User: My starting design is a 90-residue minibinder against an ArnR1-like winged helix-turn-helix domain-containing protein from Methanomethylovorans. How does it sit?

Target: MVETDDLDDLIMTKPGPREAKKMEHDMLNRAASNPVRRKLIQEIGIYGASKDELLKNLALQETAFKFQIDYLLHQELVKEEEGKYRLTDKGLEILEMHR

Starting design: PSEATKAVLKAEFKALVEELIEEGEQALEELRKEHPGIEFPDDYFQLFLNFMNSLIEDSEPENFAEDLAVAKEALQDFIDTQNWYLSYFQ

Here is the predicted structure of the unmutated complex.
């Protein structure tokens, strides 16, 4: 009885399983809240895009692109396949939610 | 610019970016100190740190002003993400 309650007190510093899922979803939405990341998600779209296409079409400096694309890769909203960037299932979900 | 001038500019740029890294470290440390029961995720700091170090290694003098602006945006994005995470416990 008390041991489980003690672990729950320690878990107060971490979200529980249900809160963790909500936080994960909200973290994905926060990744898309940045204007540059939003434009990248939209430009990659359902068909994908190369780095050169993204830099050109969005008029991005390479350094700004590097930070933002690494953020999207880290959040698993984007994946890299054979020299192109494509949206993951999570990225497609975010694209639909923010249209 | 001369090679000596480029070396001075590169050292100044590195120092400025390192100051931004330290600001991020201090901001996170301060949040941890104020909220010792909260386990802040380390992965956003690692993303931030990896980017800033790559900037130090890869930036060239003609891009320093723009790259410094991007570095400041990365710092702010990191801080905002940590404060957003904190909001789930308040």
């Amino acid at each position: 009885m008390v041991e489980t309650d003690d672990l729950d007190d320690l878990i107060m510093t971490k979200p529980g399983p249900r809160e963790a899922k909500k936080m994960e979803h909200d973290m994905l939405n926060r990744a898309a809240s940045n204007p540059v990341r939003r434009k990248l998600i939209q430009e990659i779209g359902i068909y994908g895009a190369s780095k050169d296409e993204l830099l050109k079409n969005l008029a991005l400096q390479e350094t700004a692109f590097k930070f933002q694309i690494d953020y999207l890769l880290h959040q698993e909203l984007v994946k890299e396949e054979e020299g192109k960037y494509r949206l993951t299932d999570k990225g497609l979900e975010i694209l639909e939610m923010h249209r | 610019p001369s090679e000596a001038t480029k070396a001075v500019l590169k050292a100044e740029f590195k120092a400025l970016v390192e100051e931004l890294i330290e600001e991020g470290e201090q901001a996170l440390e301060e949040l941890r100190k104020e909220h010792p029961g909260i386990e802040f995720p380390d992965d956003y700091f690692q993303l931030f740190l990896n980017f800033m170090n790559s900037l130090i290694e890869d930036s060239e003098p003609e891009n320093f002003a723009e790259d410094l602006a991007v570095a400041k945006e990365a710092l702010q994005d990191f801080i905002d993400t940590q404060n957003w995470y904190l909001s789930y416990f308040q």

Expert: The structures here are computed rather than measured, so every effect on binding is a prediction too. The binder meets a mostly helical site with its second and third helices. Its L47, F51, L55, V70 and A74 lie along the target's T63 to Y71 stretch, while its W84, Y85, Y88 and F89 cover the area around target T13, M23 and M27. Binder D43, Y44 and D67 add hydrogen bonds, and D77 forms a salt bridge with target R37. Each candidate builds on the best so far, the working design.

User: What does D43N/D67L do?

Expert: The modelled interaction gets weaker. Binder D43 hydrogen-bonds to target H74, and binder D67 to target Q61 and T63. Leucine's side chain cannot make such bonds, which may matter, but the candidate has no reliable placement and neither replacement is tested alone.

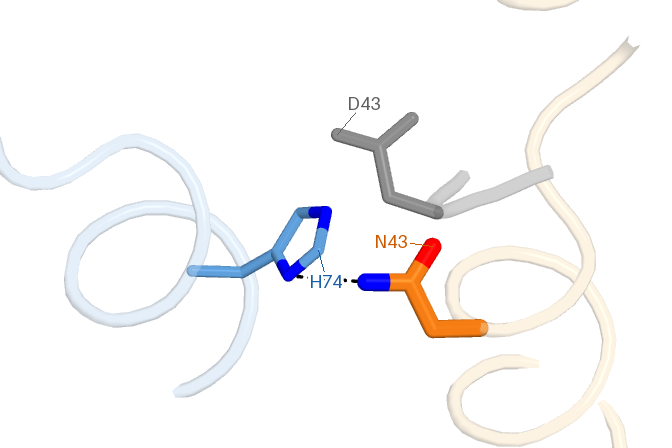
D43N beside target H74, with the old side chain gray, the new one orange and target residues blue. These views use one predicted model apiece and draw its polar contacts as dashes; the text follows the consensus of the predictions, so the two can differ.

User: And L55H?

Expert: This is expected to be a weaker binder. Binder L55 rests against target T63, and where histidine would sit is uncertain. A polar ring may fit this spot less well than an aliphatic side chain.

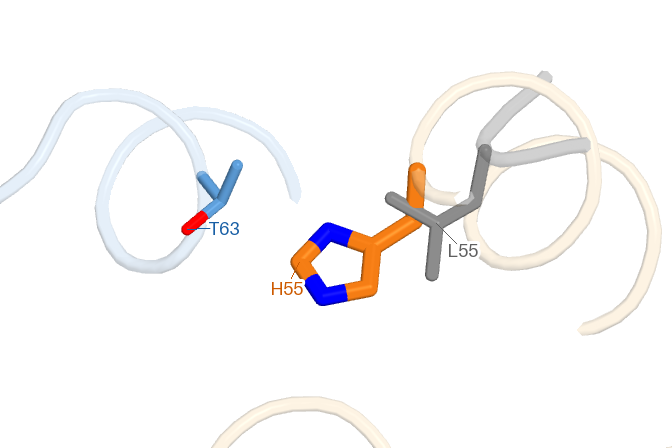
L55H with target T63.

User: How does L47Y/Y85E fare?

Expert: Predicted binding weakens. Binder L47 lies against target D70 and Y71, and binder Y85 against target M23 and M27. Extra bulk at 47 or a charge beside the methionines could be responsible, though there is no dependable structure to say.

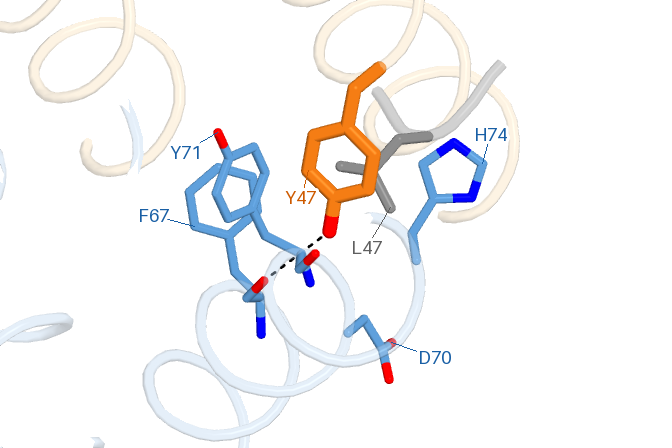
L47Y among target F67, D70, Y71 and H74.

User: What about D67E?

Expert: The modelled interaction is about the same, so D67 stays. Glutamate keeps the contact and hydrogen bond with target T63 but drops the bond to target Q61. That suggests either acid serves here and this link to Q61 is dispensable.

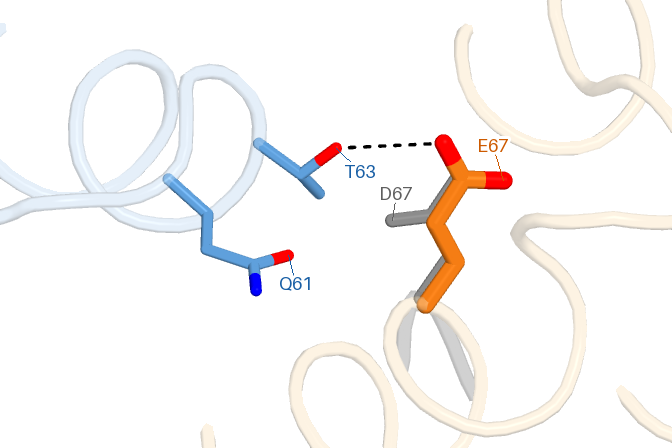
D67E near target Q61 and T63.

User: What happens with F89Q?

Expert: A weaker binder is expected. Binder F89 leans on target T13 and K14, whereas the glutamine candidate cannot be placed with confidence. A polar amide may be a poor match for that surface, which need not mean a ring is required.

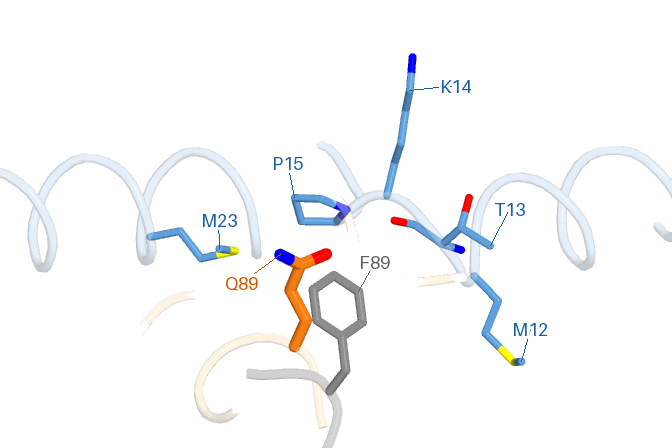
F89Q laid onto the earlier design's pose, with target T13, K14, P15 and M23.

User: And D43S/E66Q?

Expert: The modelled interaction gets stronger, and this becomes the working design. Binder S43 keeps the hydrogen bond to target H74 without aspartate's broader contact. Binder Q66 stays against target Q61 and adds a hydrogen bond to it. Both replacements trade a negative charge for a neutral polar group, which may be easier to shield from water, but their contributions cannot be separated.

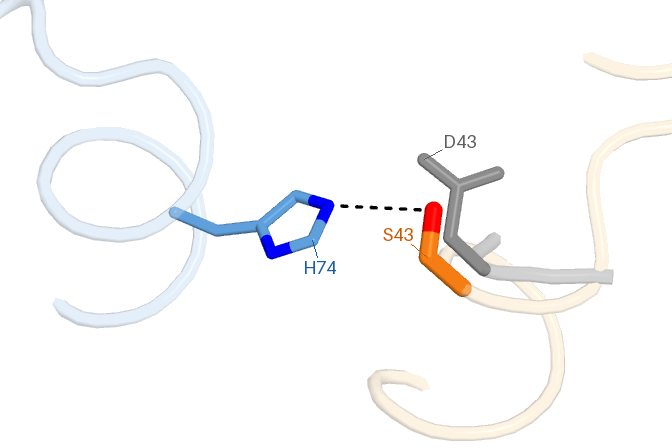
D43S next to target H74.

User: What does I38L/Y44T do?

Expert: Predicted binding is essentially unchanged, and neither replacement is kept. Binder loop position 38 has no consistent target contact either way. Binder Y44 touches target M27 and H74 and hydrogen-bonds to target Q75, while threonine only grazes H74 and Q75. Binder Y85 also loses target M23. The tyrosine at 44 seems to matter less than its contacts imply.

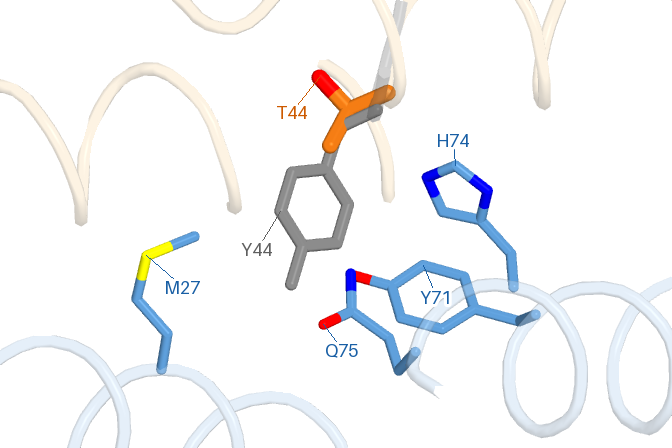
Y44T with target M27, Y71, H74 and Q75.

User: How about V70K/T81L?

Expert: This is expected to be a far weaker binder. Binder V70 nestles against target T63 and A64, and binder T81 hydrogen-bonds to target Y71. The new arrangement is uncertain. A long, charged lysine may not fit the valine's space, and leucine lacks threonine's hydroxyl, so either could contribute.

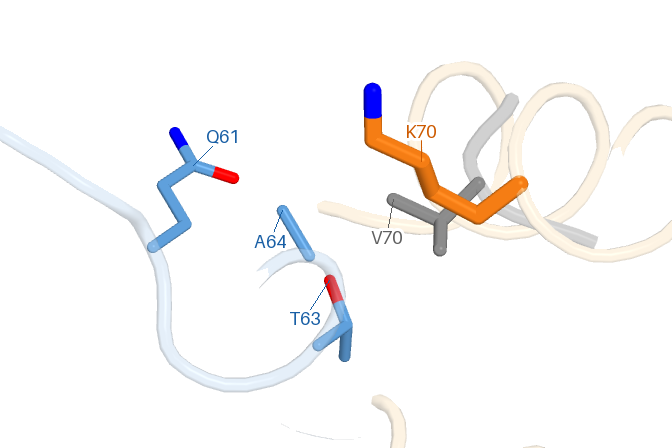
V70K near target Q61, T63 and A64.

User: And F51V?

Expert: The modelled interaction gets much weaker. Binder F51 presses against target T63 and F67, and with valine no convincing bound arrangement emerges. Since this is a lone replacement, the loss traces to position 51. Valine is hydrophobic too, but probably too short to cover the surface the ring reaches.

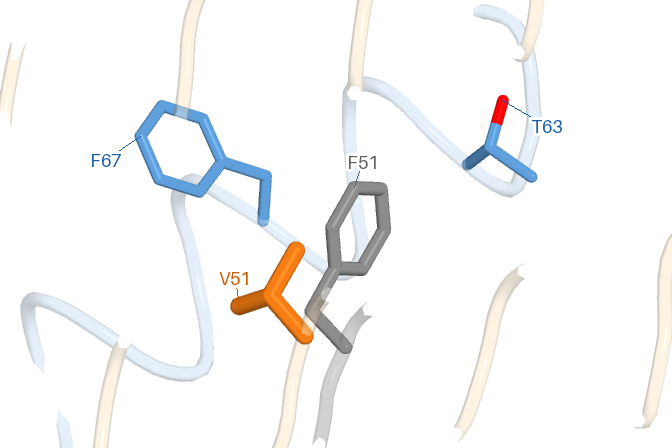
F51V facing target T63 and F67.

User: What comes of Y85V/F89V?

Expert: Expected binding holds about level, and the working design stays. Binder Y85 touches target M23 and M27, and binder F89 now touches target T13 and P15, while neither valine keeps a lasting contact. A new salt bridge between binder D80 and target R30 may compensate. These rings appear replaceable, so the earlier F89Q result may reflect the glutamine more than the missing phenylalanine.

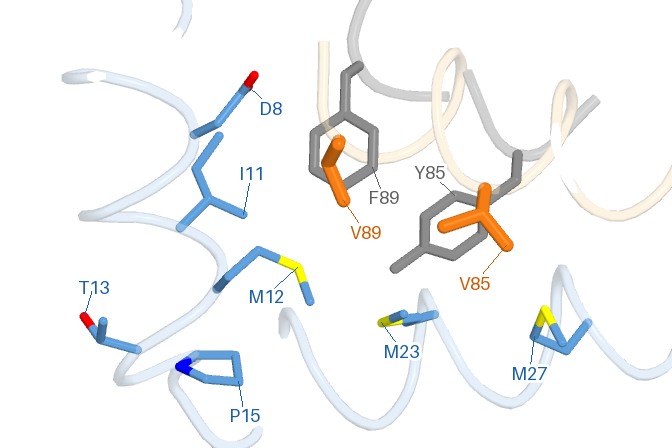
Y85V and F89V with target T13, P15, M23 and M27.

User: What about D77E?

Expert: It is expected to be a stronger binder and is carried forward. In the working design, binder D77 forms salt bridges with target R30 and R37. Glutamate keeps them, reaches target F67 and Y71, and hydrogen-bonds to Y71. Its extra methylene plausibly lets it serve the arginines and the aromatic surface together. Elsewhere, binder T81 gains a hydrogen bond to target R30, and binder F51 loses touch with target T63.

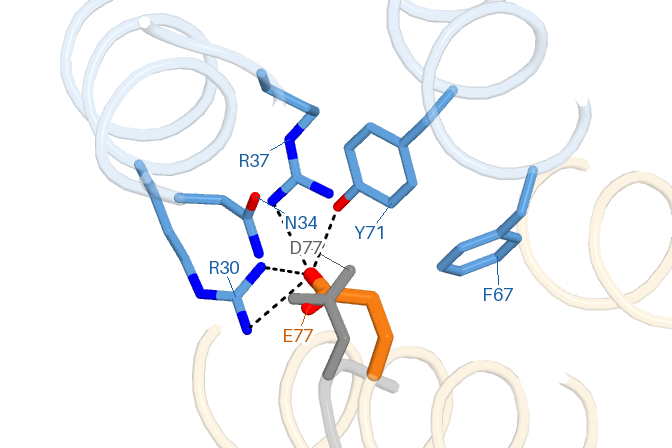
D77E among target R30, R37, F67 and Y71.

User: How does L55F/A74V do?

Expert: Predicted binding falls sharply. Binder L55 now only brushes target T63, while binder A74 sits against target F67. Both replacements add bulk, so crowding is a reasonable guess, but without a trustworthy structure or either one alone, the cause stays open.

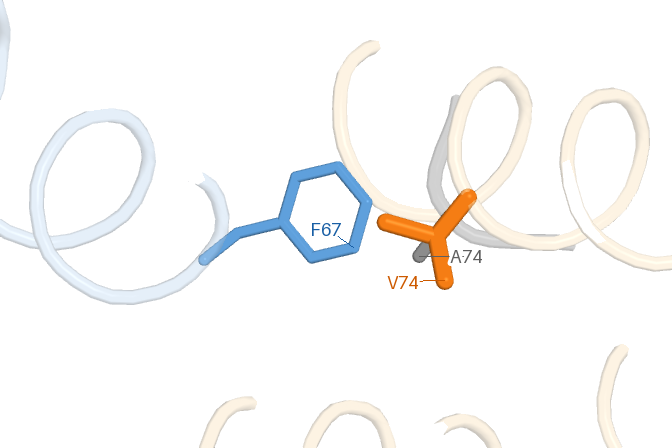
A74V beside target F67.

User: And L55V?

Expert: The modelled interaction gets stronger, so V55 joins the working design. Like leucine, valine makes only glancing contact with target T63, but binder F51 regains its contact with that residue. A smaller neighbor may let the ring settle better, which would fit the poorer predictions for candidates with histidine or phenylalanine at 55.

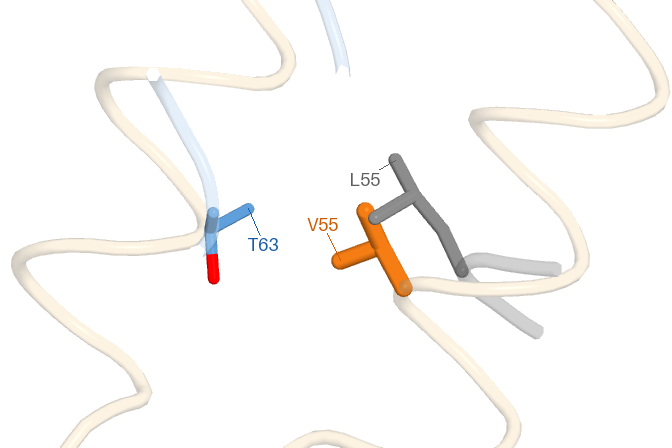
L55V near target T63.

User: What does W84V do?

Expert: The candidate is expected to be a weaker binder. Binder W84 spans target D26, M27 and R30, whereas valine reaches only R30. The broad indole ring seems to provide coverage that a small branched side chain cannot.

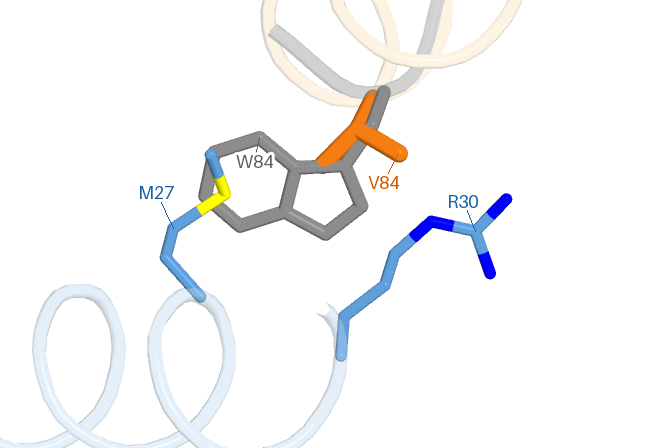
W84V with target M27 and R30, the old binder laid onto the new pose.

User: How about L31F/G37A?

Expert: Modelled binding strengthens, and both replacements are kept. Binder position 31, in the first helix, has no stable target contact before or after. Neither does the loop's G37, but alanine there touches target T13 and makes a backbone hydrogen bond to it. Binder S43, E77 and W84 gain interactions with target H74, Y71 and M23 respectively, while binder Y44 loses target Y71. Alanine may steady the loop, though F31 could also act through the binder's fold.

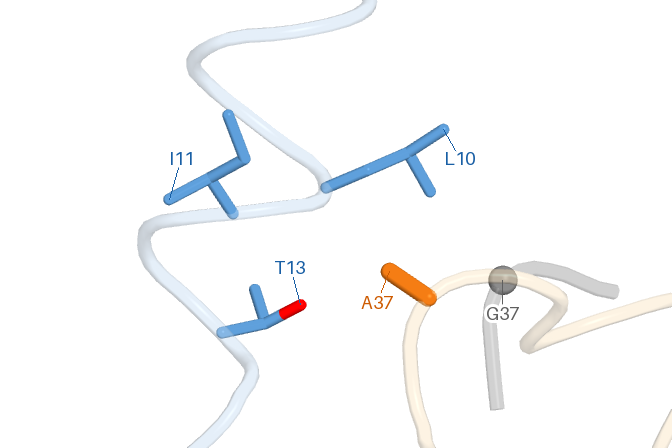
G37A alongside target L10, I11 and T13.

User: What happens with F51E/E77Y?

Expert: A far weaker binder is expected. Binder F51 lies across target T63, K66 and F67, and binder E77 pairs with target R30 and R37 while touching target F67 and Y71. The candidate's placement is unresolved. It puts a charge on a hydrophobic contact and removes the charge facing the arginines, and either could be costly.

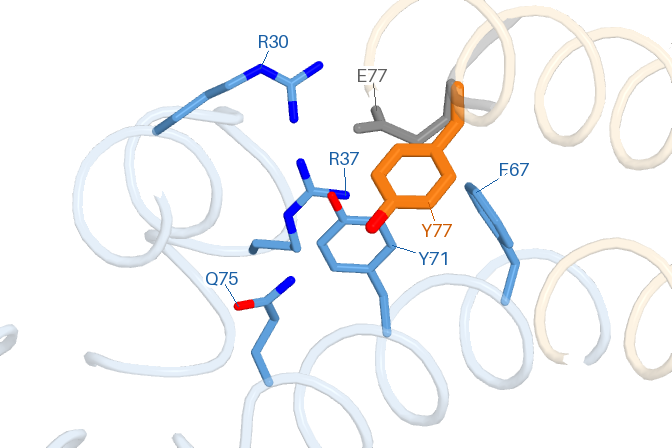
E77Y laid onto the earlier design's pose, with target R30, R37, F67 and Y71.

User: And S43Y/E73K?

Expert: The modelled interaction gets much weaker. Binder S43 touches and hydrogen-bonds to target H74; tyrosine still touches it, makes a backbone hydrogen bond and also reaches target M27. Binder E73 skims target F67, while lysine has no regular contact. Binder Y44 gains target M27 and binder T81 bonds to target R30, but binder Y85 and F89 lose target M27 and M23 respectively. These mixed changes do not explain so large a drop. Bulk at 43 or the charge reversal at 73 may be involved.

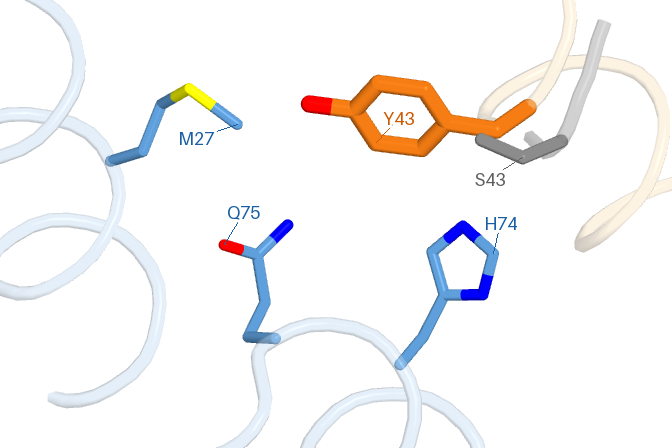
S43Y with target M27, H74 and Q75.

User: Which design comes out best overall?

Expert: The working design carrying L31F/G37A/D43S/L55V/E66Q/D77E. It is expected to be a far stronger binder than the start, and its interface is confidently modelled.

Final design: PSEATKAVLKAEFKALVEELIEEGEQALEEFRKEHPAIEFPDSYFQLFLNFMNSVIEDSEPENFAQDLAVAKEALQEFIDTQNWYLSYFQ

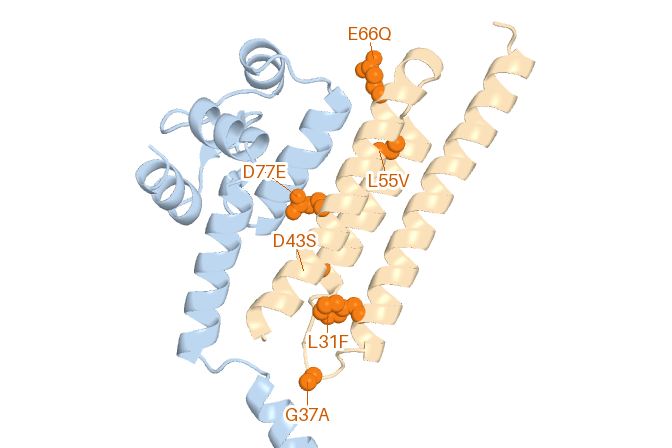
The whole final complex, with the target pale blue, the binder pale orange and side chains that differ from the start as orange spheres.

User: What does this target want from a binder?

Expert: The predictions favor large aromatics at binder 51, against target T63 and F67, and at binder 84, across target M23, D26, M27 and R30. They also favor glutamate at binder 77, long enough to pair with target R30 and R37 while reaching target Y71, and a compact valine at binder 55. Either acid suits binder 67, beside target T63.

With less certainty, because the evidence comes from paired replacements, they favor neutral hydrogen-bonding residues at binder 43 and 66, facing target H74 and Q61, and alanine at binder 37, by target T13, together with binder F31. The same caution applies to keeping binder L47, V70 and A74. The rings at binder 44, 85 and 89 look more negotiable, despite their contacts.

The predictions argue against shrinking binder 51 or 84, and against histidine at 55 or glutamine at 89. More tentatively, they disfavor extra bulk at binder 43, 47, 55 or 74, a charge at 51, 70 or 85, and losing the acid at 67, 73 or 77.